Biochemist: The target is a RelE family toxin from Desulfuromonadia: MFELIVRPEAESELADAFDWYEDRVSGLGSDFLLNVDAAFHSILRNPRQFPVVHNNLRRTLIRRFPYQIFFLLEETRVVVLAVFHAKRNPRRWMKRGG

The starting binder is a nanobody: QVQLQESGGGLVQAGGSLRLSCAASGRTDSINIMGWFRQAPGKEREFVAAVRLSGGRTYNADSVKGRFTISRDNAKNTVSLQMNSLKPEDTAVYYCAAGRLFDFDGKRMDYWGQGTQVTVSS

Predicted complex (target, then binder):
Amino acid sequence: MFELIVRPEAESELADAFDWYEDRVSGLGSDFLLNVDAAFHSILRNPRQFPVVHNNLRRTLIRRFPYQIFFLLEETRVVVLAVFHAKRNPRRWMKRGG
Amino acid sequence: QVQLQESGGGLVQAGGSLRLSCAASGRTDSINIMGWFRQAPGKEREFVAAVRLSGGRTYNADSVKGRFTISRDNAKNTVSLQMNSLKPEDTAVYYCAAGRLFDFDGKRMDYWGQGTQVTVSS
Repeated sequence: MFELIVRPEAESELADAFDWYEDRVSGLGSDFLLNVDAAFHSILRNPRQFPVVHNNLRRTLIRRFPYQIFFLLEETRVVVLAVFHAKRNPRRWMKRGG
Repeated sequence: QVQLQESGGGLVQAGGSLRLSCAASGRTDSINIMGWFRQAPGKEREFVAAVRLSGGRTYNADSVKGRFTISRDNAKNTVSLQMNSLKPEDTAVYYCAAGRLFDFDGKRMDYWGQGTQVTVSS
């Protein structure tokens, strides 16, 4: 099975999104993180189901929330590079993909 | 590997105050949340307060808002919980916890202290 690595930048983006949703509706941040977990499990189960969108970066959507997860698939690891709102400028995550 | 050491628990009368401290040592660059959960006999562990180490955002359970204040010492990997206006319902073992992301259920906390007893007498 693949090891999951979440880069510090992506961790920060998850924390910021949690805070944003929790500030709007109590419990909504926790719901967001549950859907992030489901997306991570889906990636780990079959990372190749998600097509490459730029330079080896793959993308999936988070259910119920307008956020995307960008990751790299390595031989033994999945590396989550970014978690961005779907309407954010794509140049931000393209720089991370290397 | 992070070790958490709590201090400051004890016995206090209702209306009184206590200050809890938790010091983190070891690989502290692997944590970004520190906080407190509590467990009374026969009850599930519940969230009390937490602080994000980057940026200082705090989180408080509704049951303690206005009475408990979490803070961090910038010179150390230490957080403190100032507990004012204590009630008998606050009696519990208080656990320091640390991790990378916050959520209210504590399931994302990777490291836990051994706990310190707080007893509030009527």

Where do they meet?

Structural biologist: On a largely helical surface where the target's acidic Glu11, Asp16, Asp19 and Asp37 lie near hydrophobic Leu14, Ala15, Phe18 and Leu33. The nanobody reaches it with CDR2 and CDR3. Numbering runs sequentially along each chain, without an antibody scheme. Every structure and binding outcome here is a computed prediction, not a measurement.

Biochemist: With the starting nanobody as the reference, is binding preserved, improved or reduced following Arg100Gly and Phe102Ile?

Structural biologist: Sharply reduced, in the prediction. In CDR3, Arg100 forms a salt bridge with the target's Glu11, and Phe102 rests on its Phe18. The mutant has no reliable placement. Losing either the charge or the ring could be responsible.

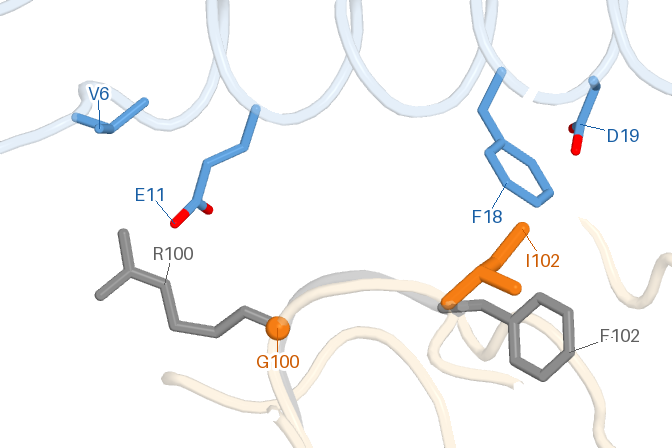
Arg100Gly and Phe102Ile overlaid on the reference pose near the target's Glu11 and Phe18, with old side chains gray, new ones orange and target residues blue. Throughout, dashed lines are the polar contacts of just the one model drawn; the text counts only contacts that most of the models share.

Biochemist: Do Arg57Pro and Leu101Gln confer improved recognition?

Structural biologist: No, predicted recognition worsens greatly. Arg57 in CDR2 pairs with the target's Asp19 and Asp23, while Leu101 in CDR3 covers its Leu14 and Ala15. Proline removes a charge and glutamine makes a greasy contact polar; either may explain why no dependable pose emerges.

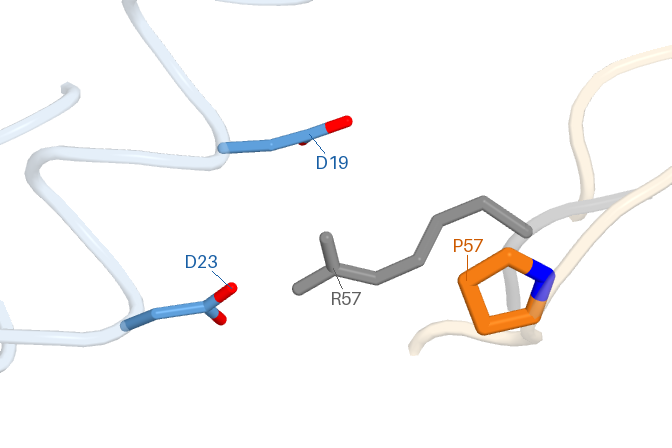
Arg57Pro overlaid on the reference pose, beside the target's Asp19 and Asp23.

Biochemist: Is Phe102Leu alone likely to harm binding?

Structural biologist: Yes, likely very harmful. Leucine still meets the target's Phe18, but the binder loses Arg100's packing against Glu11, Leu101's against Ala15, and Asp103's hydrogen bond to Ser30. The ring may help seat the loop in this pose.

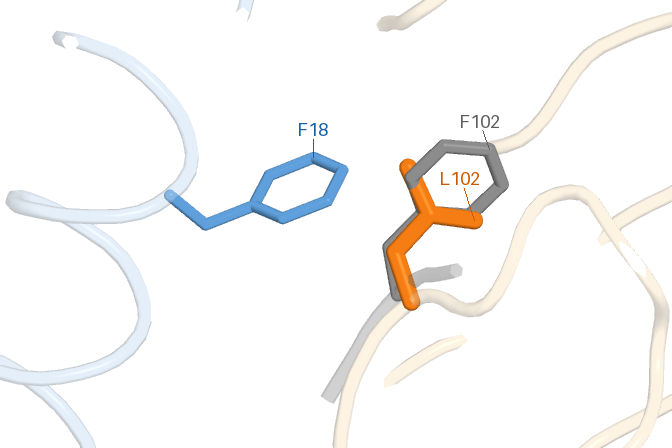
Phe102Leu beside the target's Phe18.

Biochemist: What becomes of binding following Tyr59Leu?

Structural biologist: It is predicted to fall steeply. Tyr59 in CDR2 lies against the target's Asp19 and hydrogen-bonds to it. Leucine has no donor for that carboxylate, and the mutant's position becomes uncertain.

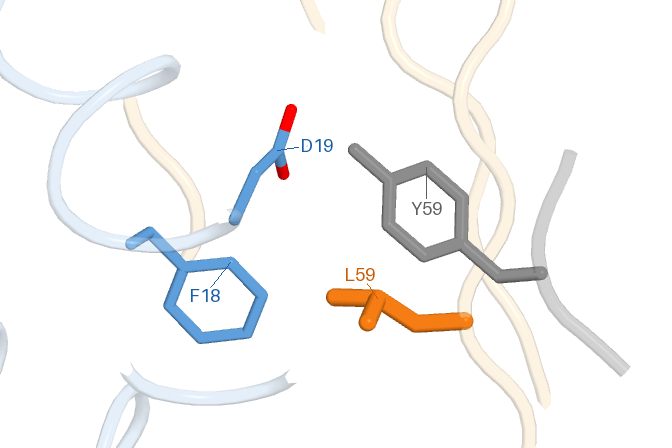
Tyr59Leu near the target's Phe18 and Asp19.

Biochemist: Does Leu101Lys improve recognition?

Structural biologist: No, modelled recognition is far worse, with no trustworthy pose. Although the target has acids nearby, Leu101 touches its Leu14 and Ala15, where burying a charge is probably costly.

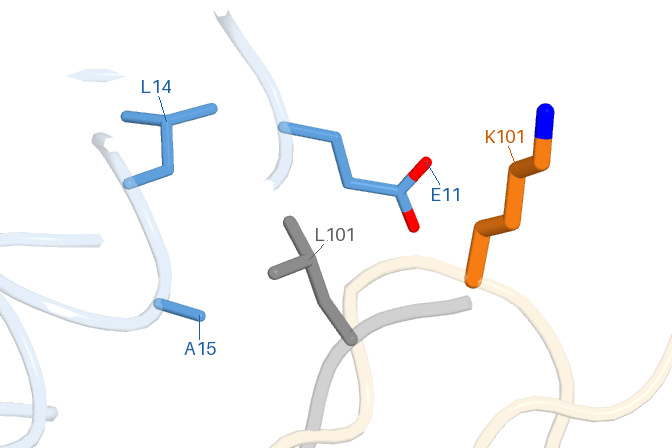
Leu101Lys near the target's Glu11, Leu14 and Ala15.

Biochemist: Is Tyr59Asn likely to be harmful?

Structural biologist: Yes, likely severely so, and no clear binding arrangement emerges. Asparagine can donate a hydrogen bond, but it may be too short to replace tyrosine's bond and packing at the target's Asp19.

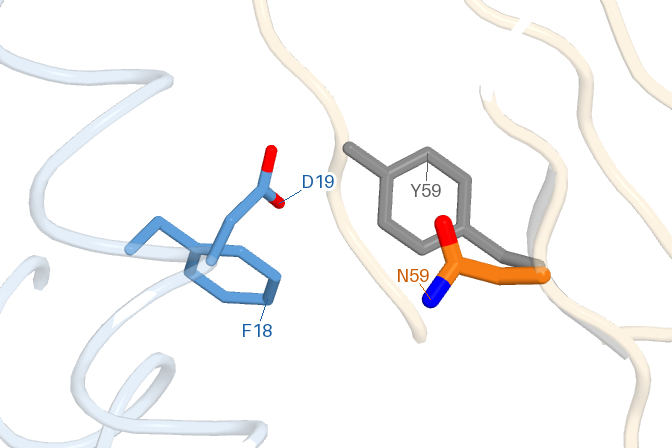
Tyr59Asn overlaid on the reference pose, near the target's Phe18 and Asp19.

Biochemist: Is binding preserved, improved or reduced following Phe104Tyr?

Structural biologist: Improved, by prediction. This CDR3 ring keeps its contacts with the target's Phe18 and Glu22 and gains a hydrogen bond to Glu22. The added hydroxyl seems to suit a boundary between aromatic and acidic surface. This mutant becomes the reference.

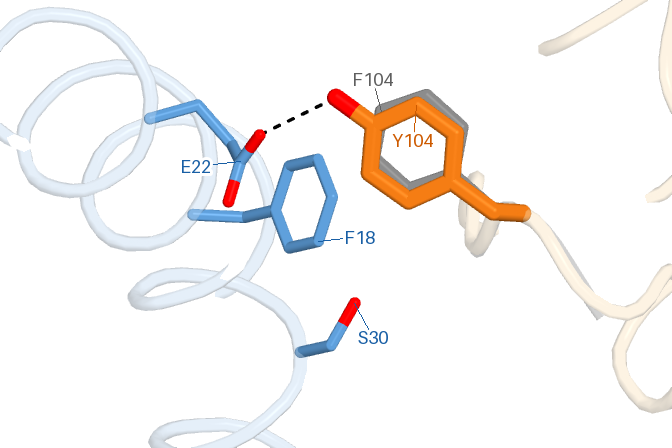
Phe104Tyr with the target's Phe18, Glu22 and Ser30.

Biochemist: Does Leu101Phe confer better recognition?

Structural biologist: No, computed recognition deteriorates badly. Leucine touches the target's Leu14 and Ala15; phenylalanine touches Glu11 and Leu14, and the binder's Tyr104 loses its bond to Glu22. The larger ring may displace the loop, suggesting that shape matters as well as hydrophobicity.

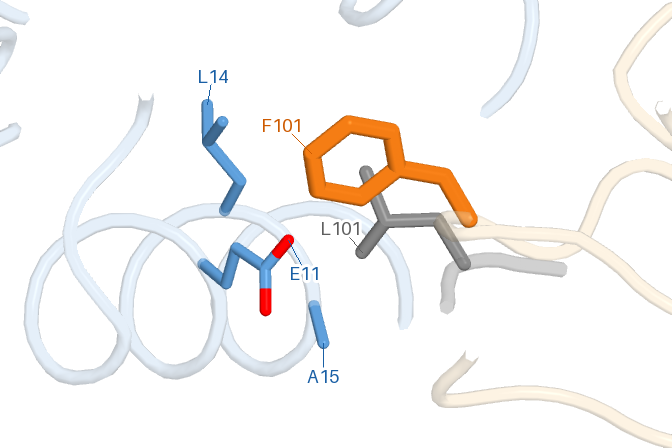
Leu101Phe with the target's Glu11, Leu14 and Ala15.

Biochemist: Are Tyr59Phe and Arg108Lys likely to hurt binding?

Structural biologist: Yes, a large loss is expected. Phe59 gives up the target's Asp19 for Phe18. In CDR3, Lys108 keeps arginine's salt bridge to Asp37 but loses its contact with Leu33. The binder's Arg57 gains a bond to Asp19's backbone, while its Arg52 parts from Asp16. Neither mutation can be blamed alone.

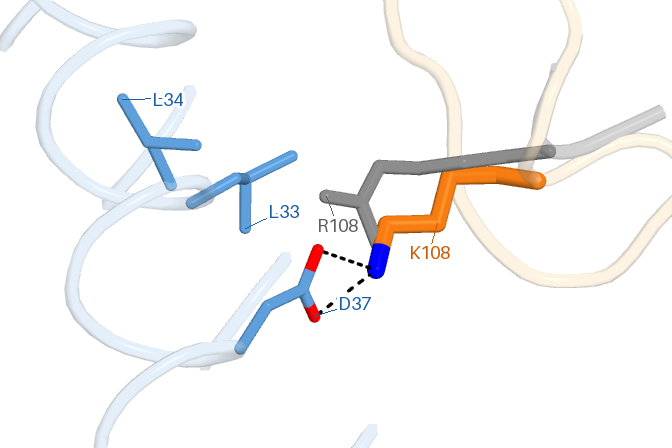
Arg108Lys near the target's Leu33, Leu34 and Asp37.

Biochemist: How does binding fare following Tyr104Ala?

Structural biologist: It is greatly reduced in the model, which cannot place the mutant reliably. A methyl group presumably replaces neither the ring's cover over the target's Phe18 and Glu22 nor its hydrogen bond.

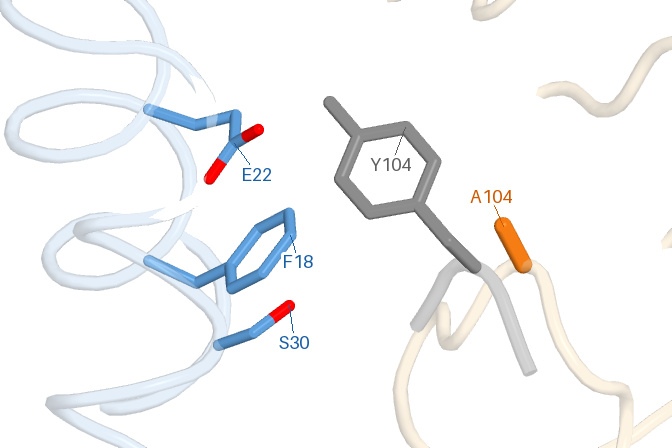
Tyr104Ala near the target's Phe18, Glu22 and Ser30.

Biochemist: Do Arg52Met and Ser54Gly in CDR2 improve recognition?

Structural biologist: Yes, predicted recognition improves, and the nanobody shifts its pose. Arg52 touches the target's Ala15 and pairs with Asp16 and Asp19; Met52 instead leans on Glu11. Ser54 has no lasting contact, whereas Gly54 bonds to Glu11 through its backbone, perhaps because glycine allows a closer approach.

CDR1 now reaches a target strand: the binder's Arg27 pairs with Glu3, and its Asp29 touches Ile5, though near Glu3's like charge. Arg57 loses its bridge to Asp23 and its packing against Asp19, and Arg100 its packing against Glu11. The credit can't be divided, and both mutations enter the reference.

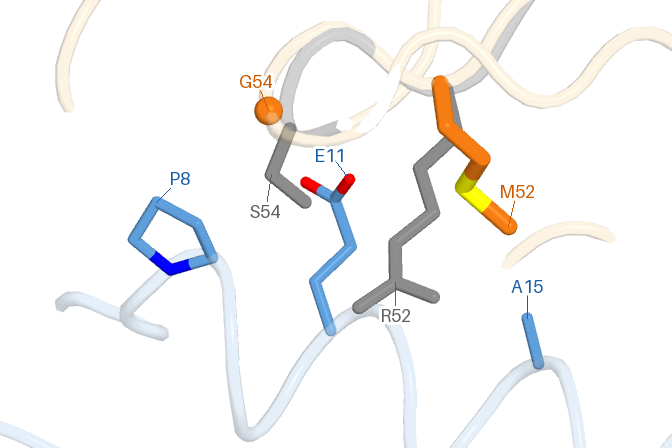
Arg52Met and Ser54Gly near the target's Pro8, Glu11 and Ala15, with the old binder overlaid on the new pose.

Biochemist: Are Phe102Trp and Asp103Arg likely to be harmful?

Structural biologist: Yes, likely very harmful. Trp102 leaves the target's Phe18 and only grazes Leu33. Asp103 touches Phe18, Ser30 and Leu33 and hydrogen-bonds to Ser30; arginine holds none of these. The binder's Tyr59 gains Phe18, but Asp29, Leu101 and Arg108 lose Ile5, Val36 and Leu34, respectively. The added bulk may unseat CDR3.

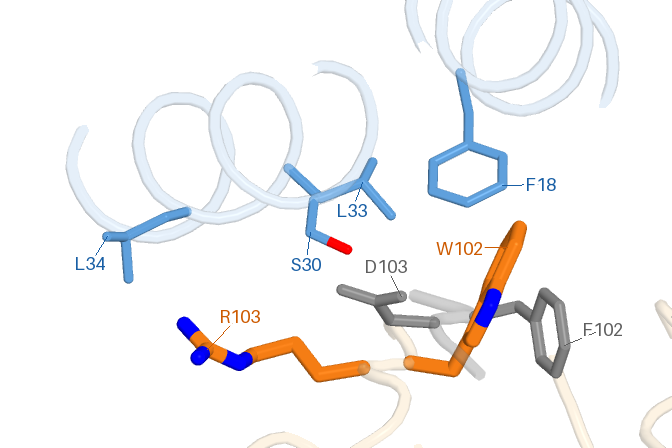
Phe102Trp and Asp103Arg near the target's Phe18, Ser30, Leu33 and Leu34.

Biochemist: Is binding preserved, improved or reduced following Met52His and Phe102Leu?

Structural biologist: Improved, according to the prediction. His52 keeps methionine's contact with the target's Glu11, and Leu102 stays on Phe18. The binder's Asn32 gains Val6 and Tyr59 gains Phe18, while Arg100 loses Val6 and Phe40, and Leu101 loses Leu33. These exchanges don't clearly explain the gain. Phe102Leu alone is very damaging in the starting design, so the shifted pose or His52 may accommodate it. Both join the reference.

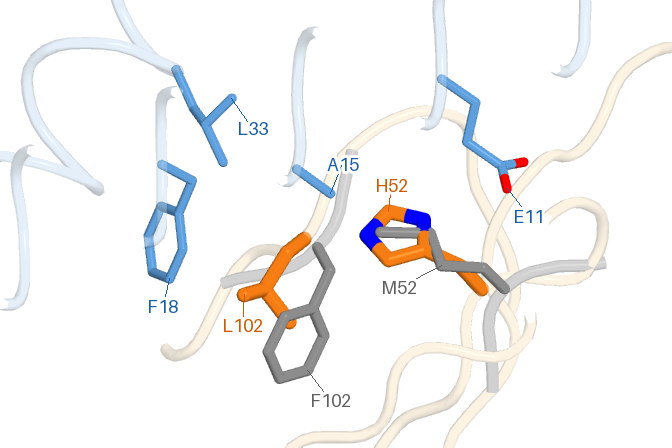
Met52His and Phe102Leu with the target's Glu11, Ala15, Phe18 and Leu33.

Biochemist: Does Leu53Ala give better recognition?

Structural biologist: No, modelled recognition is much worse. Leu53 only brushes the target's Glu11, and alanine has no persistent contact. But the binder's Gly55 also loses its backbone bond to Glu11, so leucine may support the shape of CDR2.

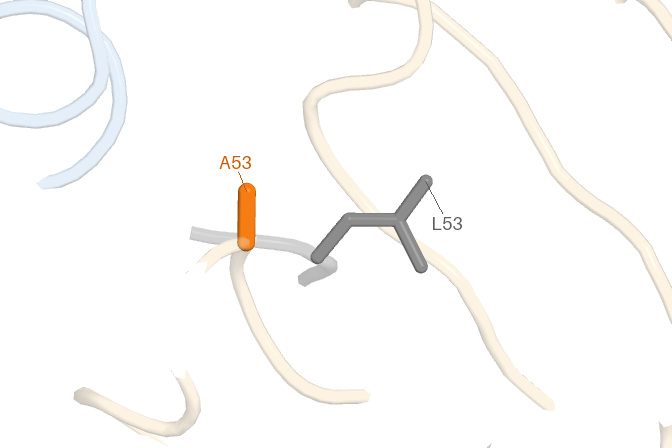
Leu53Ala, with no target residue near enough to be drawn.

Biochemist: Are Asp29Glu and Leu102Tyr likely to impair binding?

Structural biologist: Yes, probably severely, and the pose becomes uncertain. Asp29 in CDR1 skims the target's Ile5 and Arg77, while Leu102 sits against Phe18. Both replacements are larger and might crowd the interface, but their effects can't be separated.

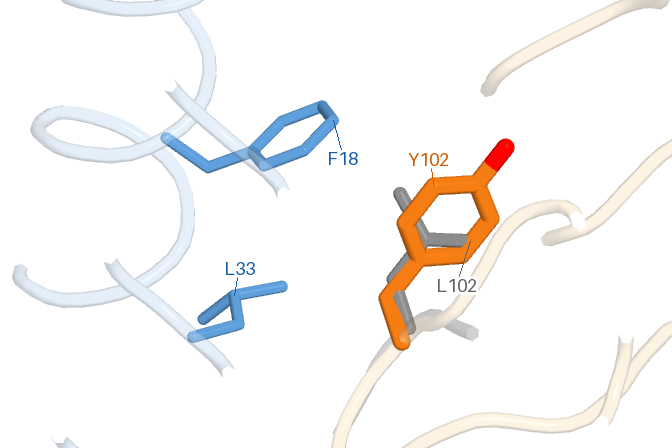
Leu102Tyr near the target's Phe18 and Leu33.

Biochemist: What happens to binding following Asp29Val and Gly55Pro?

Structural biologist: It drops steeply in the prediction, with no convincing placement. Proline lacks the backbone NH that glycine can offer the target's Glu11, and it stiffens the turn. That is a plausible cause, though valine also removes a charge near the target's Arg77.

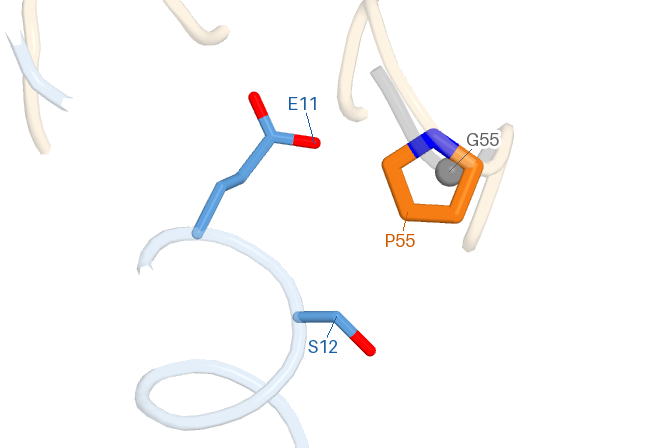
Gly55Pro overlaid on the reference pose, near the target's Glu11 and Ser12.

Biochemist: Do Arg57Tyr and Tyr59Ser confer improved recognition?

Structural biologist: No, computed recognition worsens greatly, and no reliable complex emerges. In the reference, Arg57 pairs with the target's Asp16 and Asp19 and bonds to Ala15's backbone, while Tyr59 touches Phe18 and bonds to Asp19. Removing the charge and shortening the neighbouring side chain probably weakens the hold on this acidic patch.

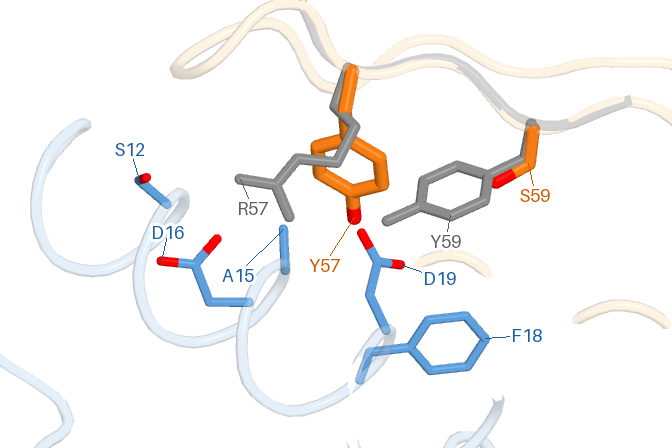
Arg57Tyr and Tyr59Ser overlaid on the reference pose, near the target's Ala15, Asp16, Phe18 and Asp19.

Biochemist: Which design comes out best overall?

Structural biologist: The one carrying Arg52His, Ser54Gly, Phe102Leu and Phe104Tyr, predicted to bind far better than the start, with a confidently modelled interface: QVQLQESGGGLVQAGGSLRLSCAASGRTDSINIMGWFRQAPGKEREFVAAVHLGGGRTYNADSVKGRFTISRDNAKNTVSLQMNSLKPEDTAVYYCAAGRLLDYDGKRMDYWGQGTQVTVSS

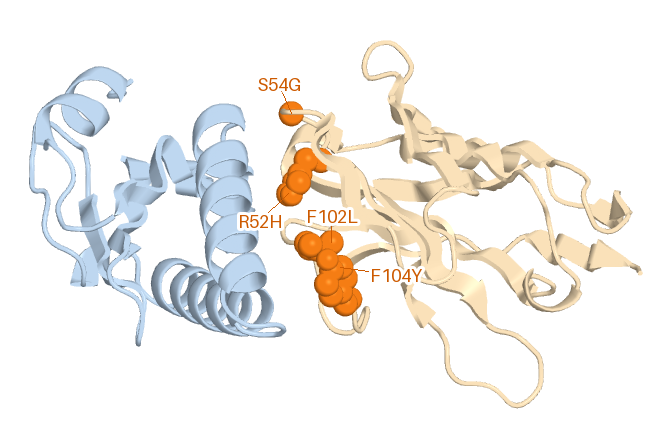
The final complex, with the target pale blue, the binder pale orange and side chains that differ from the start as orange spheres.

Biochemist: What does this target want from a binder?

Structural biologist: The predictions favor polar partners for its acids around a closely fitted hydrophobic centre. The target's Glu11 is held by the binder's Asn32, His52 and the backbones of Gly54 and Gly55, with Leu53 apparently supporting that turn. Positively charged Arg57 serves Asp16 and Asp19, and Tyr59 supplies both a ring for Phe18 and a donor for Asp19.

The target's Phe18 also meets the binder's Leu102 and Tyr104. Tyrosine is favored at 104, although its bond to Glu22 is not among the final contacts, and the preference at 102 depends on context. Aliphatic Leu101 now fits against the target's Val36, Asp37 and Phe40, while Arg108 lies along Leu34 and Asp37. At the target's strand, the binder's Arg27 pairs with Glu3, and Arg100 and Asn32 bond to the backbones of Leu4 and Val6.

The predictions argue against charge or an aromatic ring at binder position 101, and against shortening 53, 59 or 104. Proline at 55 or 57 and rings larger than phenylalanine at 102 also look unfavorable, though that evidence comes only from paired mutations.